# A nanobody against a putative Spiroplasma pre-16S rRNA nuclease

The surface this nanobody covers joins an aromatic-rich loop to a helical face, where glutamates flank methionine and isoleucine. It belongs to a putative pre-16S rRNA nuclease from Spiroplasma, and the sequence shown may be one domain of that protein. Every structure and effect here is a prediction, with no binding measurements behind it.

Target: MAKYIGLDLGSKTVGIATSEGYFSNPKETIRFQEYNFLEAVNKLDIFLKKEGFEKIAIGYPKNMNGSTGERVEMVEEFIKIMLEQNLVIEEQIERVDERLTTRMAKQIMISADLSRKKQKENKDQLAAKLILETYLNSIK

Starting nanobody: QVQLVESGGGLVQPGRSLRLSCAASGYTISNEWVAWYRQAPGKQRELVASITRKGKGIYADSVKGRFTISRDNGKNTVYLQMNSLKPEDTAVYYCNVAAINYWGQGTQVTVSS

Backbone model:
């Protein structure tokens, strides 16, 4: 079974999930100087080389009306840098609509009665997990 | 060789203005994602403002309404206009491009009576 990676990009974090069959598991969060995407990409490269992967599913945060805004612009800059630094080729990137996944991640952690600190620490990884699950379900 | 040179800092009284410049050599920063950061003694470097590839400015809450990021692609330069300066704005200011790994010496801004 191919190994897939889910990514949730924030301005200063990257949440990471990995696949096991059709299941995804939250894995870790990369932190970087806000908007220094090359730093983030370099740290991600280290992770990807250890983990191995076939494709990356990255969250694509369109506005609720389907339009694109600054958050999509951020994700596209990150993808551009990943391509320029040869982490991936274009065919390995899958953009996953995440209009509801971050909200769902927070709701799941609230339902599990996690502390506010643990919710912040787990949010990015859980969002990445949900992004990856959305992709995996789309290819069944 | 890529270099970013910050300039325009200085010692000013509270309420005054300064304009910082980020000039690039060996790299074209036209339509690049560029950010200004600052670092006060004993503190971590923090974001001040960013300008996206499409020209949208993004600001830290502490500087919204007082600072404006802009660029002049003809001069390969990004600016930070800093109005209504406060003592807490005292720091070394750095610019950085999202796609390159370079940090210059920065430019000192000191705001005191």
């Amino acid at each position: 079974m191919a190994k897939y990676i889910g990514l949730d990009l924030g301005s200063k974090t990257v949440g990471i999930a990995t696949s096991e069959g059709y299941f995804s598991n939250p894995k870790e969060t990369i932190r970087f100087q806000e908007y220094n995407f090359l730093e983030a990409v370099n740290k991600l490269d280290i992770f990807l080389k250890k983990e191995g992967f076939e494709k990356i599913a990255i969250g694509y945060p369109k506005n609720m009306n389907g339009s694109t805004g600054e958050r999509v612009e951020m994700v596209e800059e990150f993808i551009k840098i990943m391509l320029e630094q040869n982490l991936v080729i274009e065919e390995q990137i899958e953009r996953v609509d995440e209009r509801l996944t971050t909200r769902m991640a927070k709701q799941i952690m609230i339902s599990a009665d996690l502390s506010r600190k643990k919710q912040k620490e787990n949010k990015d990884q859980l969002a990445a997990k949900l992004i990856l699950e959305t992709y995996l379900n789309s290819i069944k | 060789q890529v270099q970013l040179v910050e300039s325009g800092g200085g010692l000013v009284q509270p309420g005054r203005s300064l304009r910082l410049s980020c000039a690039a050599s060996g790299y074209t920063i036209s339509n690049e994602w560029v950010a200004w950061y600052r670092q006060a003694p004993g503190k971590q470097r923090e974001l001040v403002a960013s300008i996206t590839r499409k020209g949208k400015g993004i600001y830290a809450d502490s500087v919204k309404g007082r600072f404006t990021i802009s660029r002049d692609n003809g001069k390969n330069t990004v600016y930070l206009q800093m109005n209504s300066l406060k003592p807490e704005d005292t720091a070394v200011y750095y610019c950085n491009v999202a796609a390159i790994n370079y940090w210059g010496q920065g430019t000192q801004v000191t705001v005191s009576s």

Numbering runs sequentially along each chain, without an antibody scheme. Every substitution is in the binder, and each step is compared with the running best, initially the starting nanobody.

## CDR3 and the CDR1 tryptophan

What do N96→Y and A99→W do in CDR3, where N96 grazes target N36 and A99 rests on target I81? The pair is expected to reduce affinity sharply. No reliable pose emerges. Two large rings may overcrowd the loop, but neither can be blamed individually.

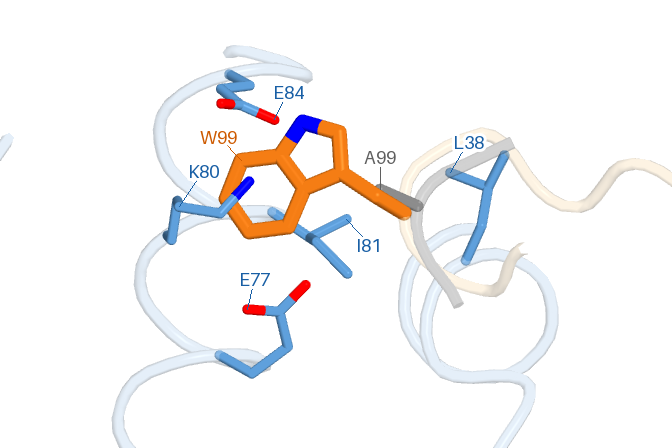
A99→W laid onto the earlier pose near target K80, I81 and E84, with the old side chain gray, the new one orange and target residues blue. In every panel, a dashed line is a polar contact in that particular model; a bond that most other predictions lack is treated as absent in the text.

Binder W33 lies against target Y35, F37, E73, M74 and E77, while binder I100 brushes target N36 and L38. How do W33→F and I100→L fare? This is a far poorer predicted binder, and its placement is uncertain. Both substitutions preserve hydrophobic character, but phenylalanine may be too small to span what tryptophan covers.

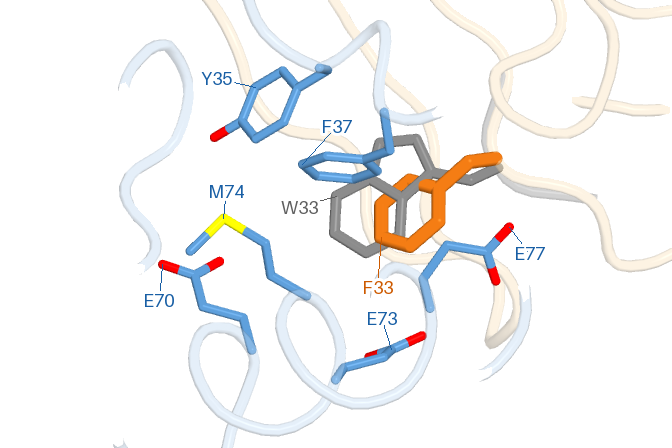
W33→F laid onto the earlier pose among target Y35, F37, M74 and E77.

## CDR2 and the helical glutamates

Binder R53 forms a salt bridge with target E77 but also presses against the like-charged target K80. What follows from R53→Y with I100→V, at the lightly touching CDR3 position? Predicted affinity is about unchanged. The pose shifts: Y53 packs against target E73, E77 and K80 and hydrogen-bonds to both glutamates, while V100 grazes target E84. These contacts and the relief of charge repulsion may offset the lost bridge.

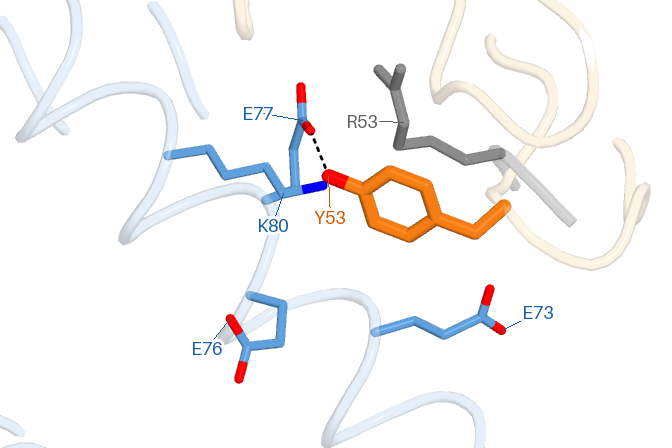
R53→Y beside target E73, E77 and K80.

What about S50→G and K54→S, given that binder S50 sits against target Y35 and binder K54 against target E73? The result is a poorer predicted binder. S54 hydrogen-bonds to E73, but G50 has no lasting target contact. Lost packing, extra flexibility or the removal of a positive charge near glutamates could each contribute.

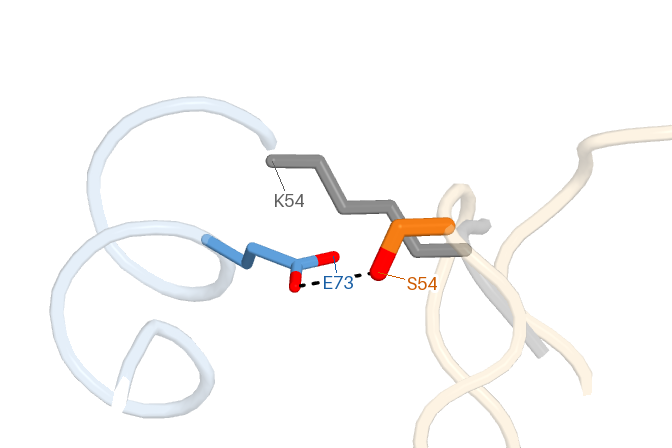
K54→S beside target E73.

## Around target Y35 and F37

Binder W33 and S50 both touch target Y35, so what happens with W33→N and S50→A? A large reduction in affinity is expected, and no dependable pose is found. Replacing a broad ring with a small polar amide plausibly matters more than losing serine's hydroxyl, though the step cannot separate them.

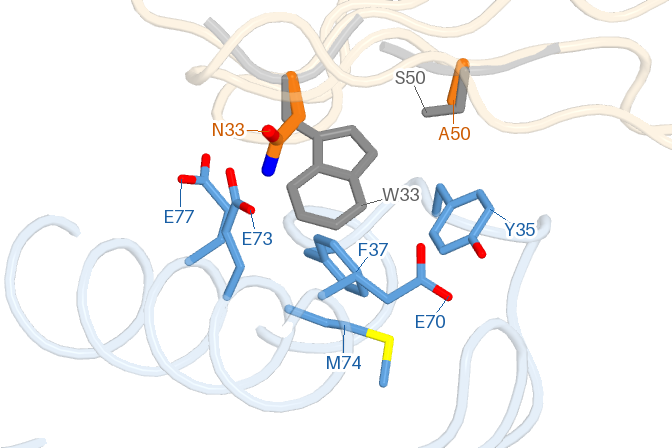
W33→N and S50→A laid onto the earlier pose near target Y35, F37 and M74.

How does W33→S combine with R53→Y, replacing both binder residues that engage target E77? It makes a much poorer predicted binder, with no settled position on the target. Since Y53 was tolerated earlier, suspicion falls on S33, which offers almost none of tryptophan's packing surface.

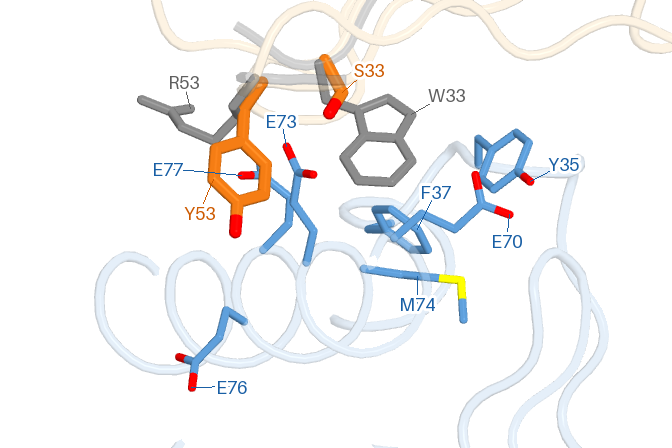
W33→S and R53→Y laid onto the earlier pose near target F37, E73 and E77.

Binder I58 contacts target Y35 and E70, sharing the former with binder W33. What comes of W33→I and I58→Y? Affinity is expected to fall steeply, and the complex cannot be modelled with confidence. Branched isoleucine probably cannot imitate a flat indole ring; the effect of Y58 itself is hidden.

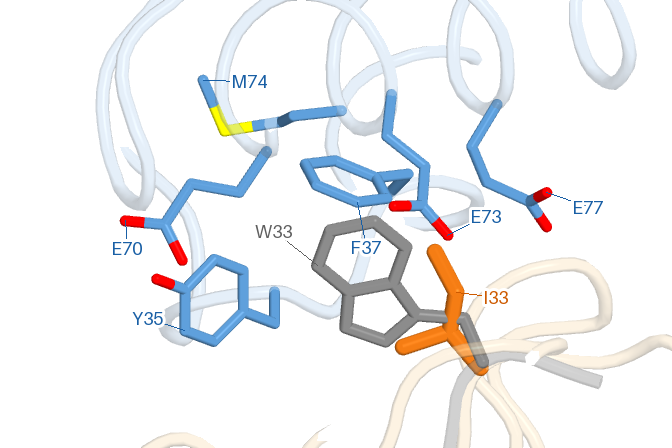
W33→I laid onto the earlier pose among target Y35, F37, M74 and E77.

Binder A98 packs against target F37, as W33 does, and makes a backbone-to-backbone hydrogen bond with target L38. Where do W33→Y and A98→V lead? They give a far poorer predicted binder without a trustworthy pose. Tyrosine is aromatic but shaped differently from tryptophan, and valine's branching might disturb the backbone pairing.

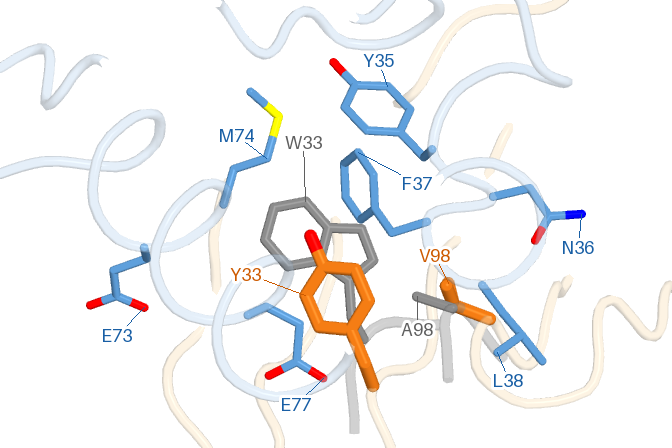
W33→Y and A98→V near target Y35, F37, L38 and M74.

What is the effect of S50→Y and A98→S, whose original side chains meet target Y35 and F37 respectively? The pair is expected to reduce affinity greatly and yields no convincing pose. Tyrosine may not fit the space serine occupies, and a hydroxyl at 98 may suit its nonpolar surroundings poorly. The running best is still the starting nanobody.

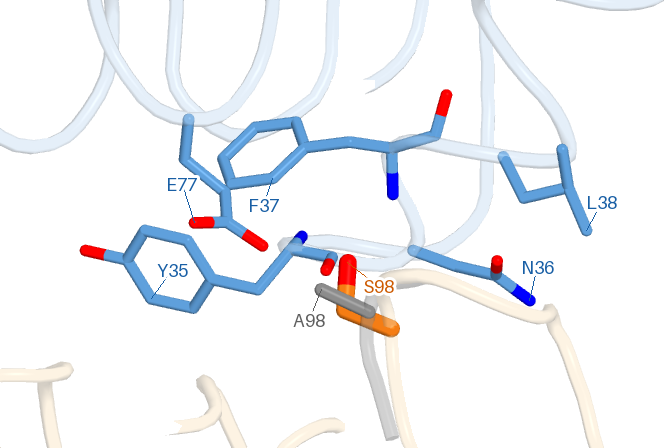
A98→S laid onto the earlier pose near target F37 and L38.

## The helical face and the CDR3 rim

Binder R53 lies between target E77 and K80, and binder N101 only skims target L38. How do R53→P and N101→G compare? Expected affinity stays about level. P53 barely reaches target E73 and E77, G101 still skims L38, and binder E32 gains a salt bridge to K80. Arginine's own bridge thus appears dispensable, perhaps because it comes with repulsion from K80.

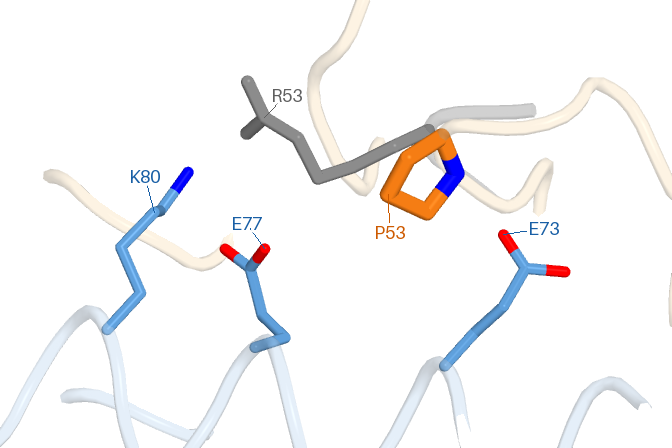
R53→P near target E73, E77 and K80.

What if R53→H replaces that same salt-bridging arginine while N96→A changes the light contact with target N36? This step is expected to enhance affinity, and both substitutions enter the running best. H53 packs against target E73, while A96 has no steady target contact.

The pose shifts too. Binder K54 gains a salt bridge to target E73, and framework L47 gains a backbone hydrogen bond to target Q33 and packing against N36. Binder E32 escapes the like charge of target E77, while binder W33 and Y37 lose their packing on target Y35 and Q33 respectively. The reseating may help, but a similar one accompanied R53→Y without benefit, so the contacts do not fully explain the gain.

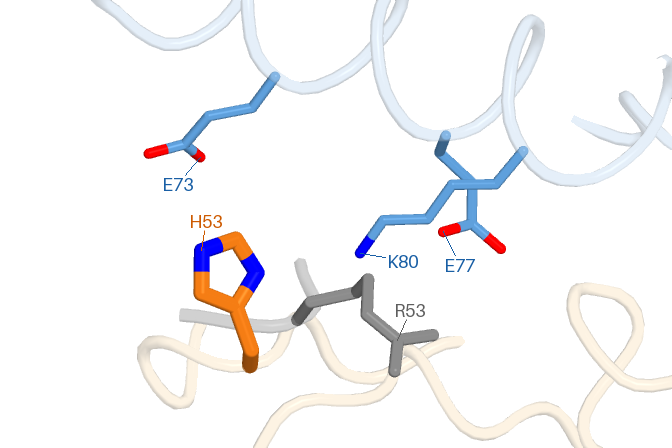
R53→H beside target E73, E77 and K80.

In the new pose, binder H53 rests on target E73 and binder A99 on target K80. What do H53→E and A99→F bring? The variant is a far poorer predicted binder and has no reliable pose. Glutamate would face an already acidic surface, and phenylalanine may crowd position 99, as tryptophan may have done.

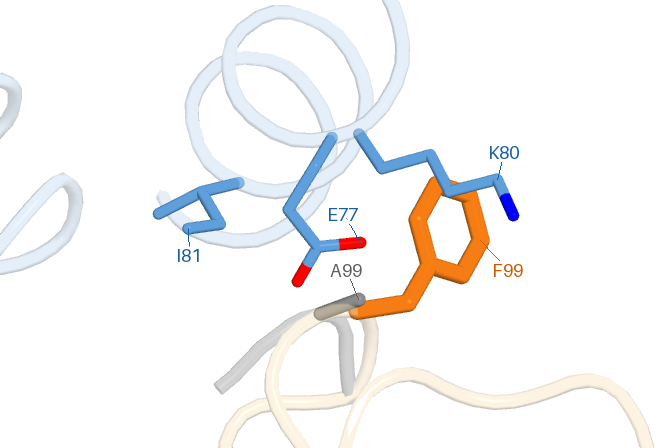
A99→F laid onto the earlier pose near target E77, K80 and I81.

Binder K54 and K56 now pack against and form salt bridges with target E73 and E70 respectively. How do K54→R and K56→N perform? They leave predicted affinity essentially where it was. R54 preserves the bridge to E73, whereas N56 hardly touches E70. The bridge at 56 may be worth little, as is common for ion pairs exposed to water.

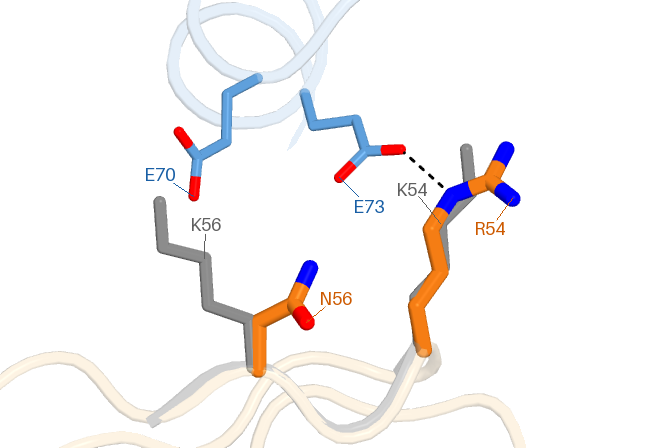
K54→R and K56→N beside target E70 and E73.

Binder W33 now covers target F37, E73, M74 and E77, and binder N101 leans on target E84. What results from W33→H and N101→H? A severe loss of affinity is expected, with no credible pose. The smaller, more polar ring at 33 is the likelier cause, given the earlier replacements there, although H101 may contribute.

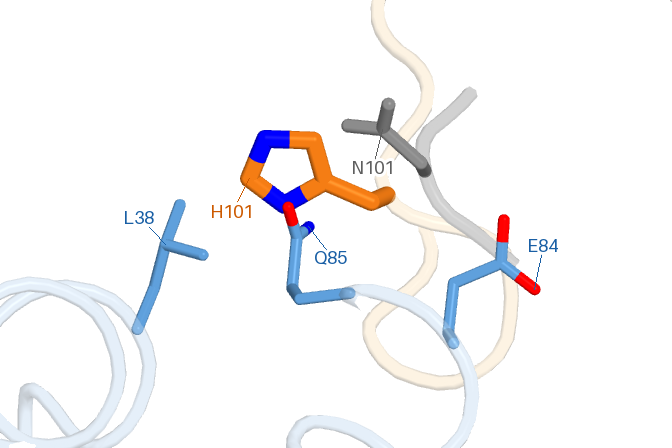
N101→H laid onto the earlier pose near target L38, E84 and Q85.

What changes with K54→H, at the salt bridge to target E73, and I100→H, at a glancing contact with target E84? The variant is neither a better nor a poorer predicted binder. H54 hydrogen-bonds to E73 and H100 still grazes E84. A hydrogen bond can apparently stand in for the bridge in this pairing.

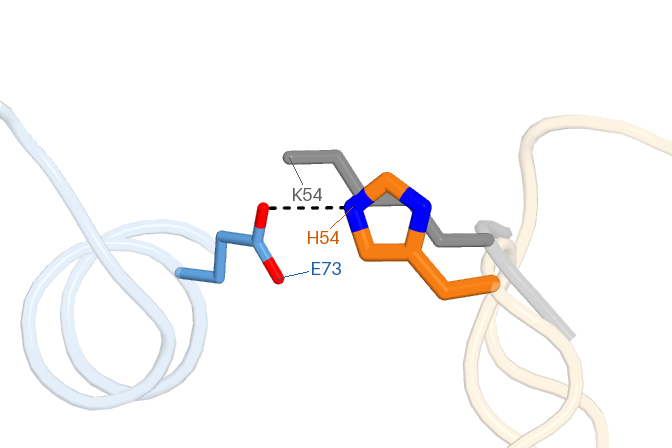
K54→H beside target E73.

In CDR1, binder N31 just reaches target K80, while W33 spreads over target F37 and the helical face. How do N31→Q and W33→L turn out? Together they are expected to reduce affinity heavily. Q31 makes no stable contact, L33 merely brushes target E77, and binder H53 loses its packing on target E73. Leucine seems unable to fill tryptophan's place, which may loosen neighbouring CDR2 as well.

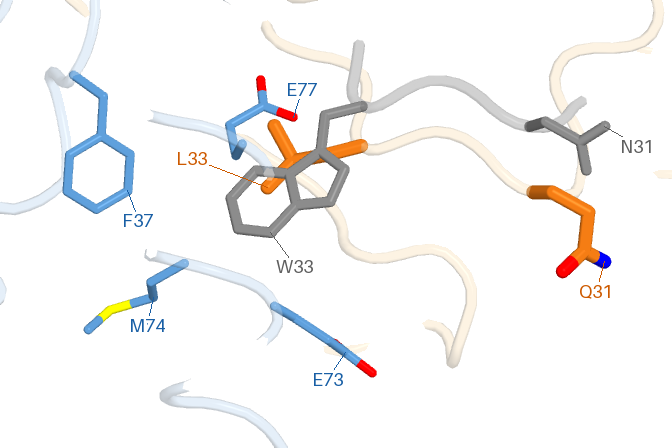
W33→L and N31→Q, shown with target F37, E73, M74 and E77.

## Beside target Y35 and I81

Binder I58 now packs against target Y35, and binder A98 against target I81. What do I58→Y and A98→L do? They produce a better predicted binder, and both are carried into the running best. Y58 keeps Y35 and also reaches target M74, while L98 spans target L38 and I81. Framework Y37 gains packing and a hydrogen bond with target N36.

The larger side chains probably bury more nonpolar surface, though their shares cannot be separated. The result also suggests that W33→I caused the loss when Y58 first appeared, albeit in a different background.

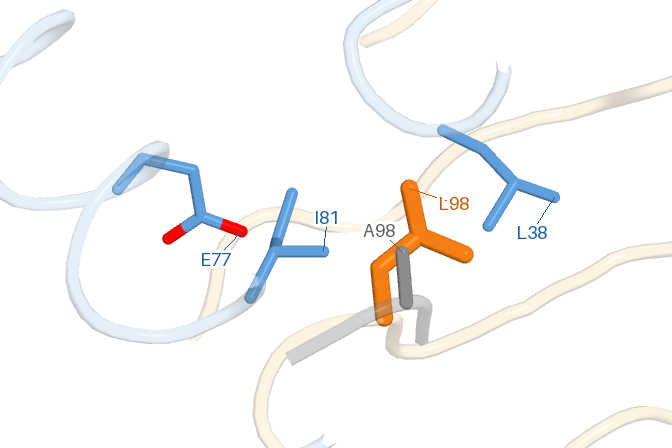
A98→L beside target L38, E77 and I81.

Binder Y59 lightly touches target Y35, and binder L98 lies across target L38 and I81. What follows from Y59→Q and L98→S? This step is expected to reduce affinity, so the running best stands. Q59 keeps the faint contact, but S98 retains only L38. Binder Y37 loses its hold on target N36 and binder N101 leaves target E84, despite a new bridge from binder E32 to target K80. The pattern suggests that leucine's nonpolar bulk helps seat the surrounding residues.

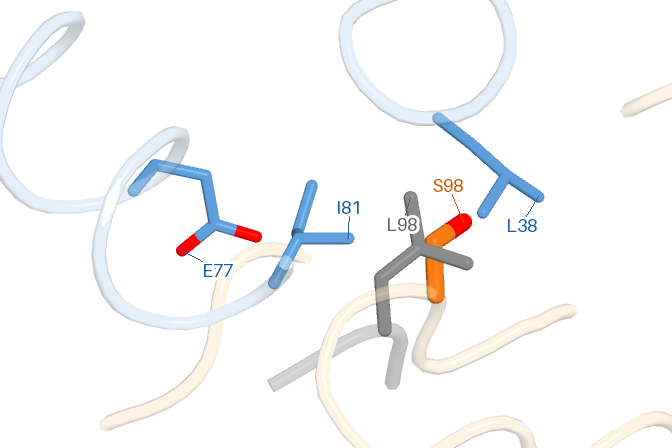
L98→S beside target L38, E77 and I81.

## What the target wants

The best design overall carries R53→H, N96→A, I58→Y and A98→L. It is a far better predicted binder than the start, and its interface is modelled with confidence.

Final nanobody: QVQLVESGGGLVQPGRSLRLSCAASGYTISNEWVAWYRQAPGKQRELVASITHKGKGYYADSVKGRFTISRDNGKNTVYLQMNSLKPEDTAVYYCAVLAINYWGQGTQVTVSS

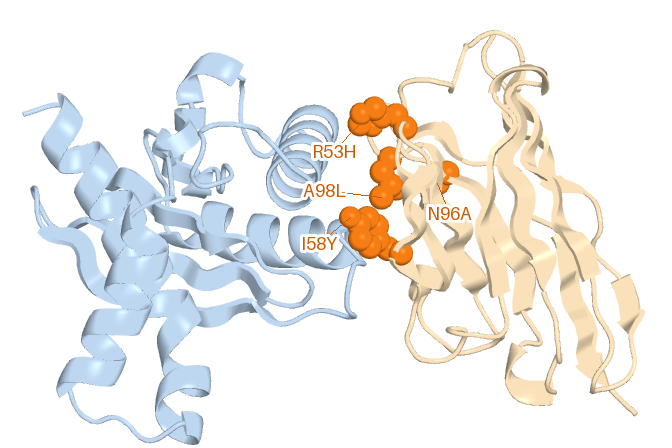
The whole final complex, with the target pale blue, the binder pale orange and side chains that differ from the start as orange spheres.

The predictions favor tryptophan at binder position 33, lying across target E73, M74 and E77. Every variant replacing it fared far worse, although each carried a second substitution. They also favor tyrosine at 58 against target Y35 and M74, together with leucine at 98 against target L38 and I81. The binder's framework completes the interface, with Y37, L47 and W103 covering target Q33, Y35, N36 and L38.

Binder position 54 suits a positive or hydrogen-bonding side chain facing target E73, while the salt bridge from 56 to target E70 appears optional. Histidine at 53 is favored in combination with alanine at 96, and peripheral position 100 accepts varied side chains.

On the more tentative evidence of paired substitutions, the predictions favor keeping serine at binder position 50 and avoiding large aromatic rings at 99, an acidic side chain at 53 and a small polar one at 98.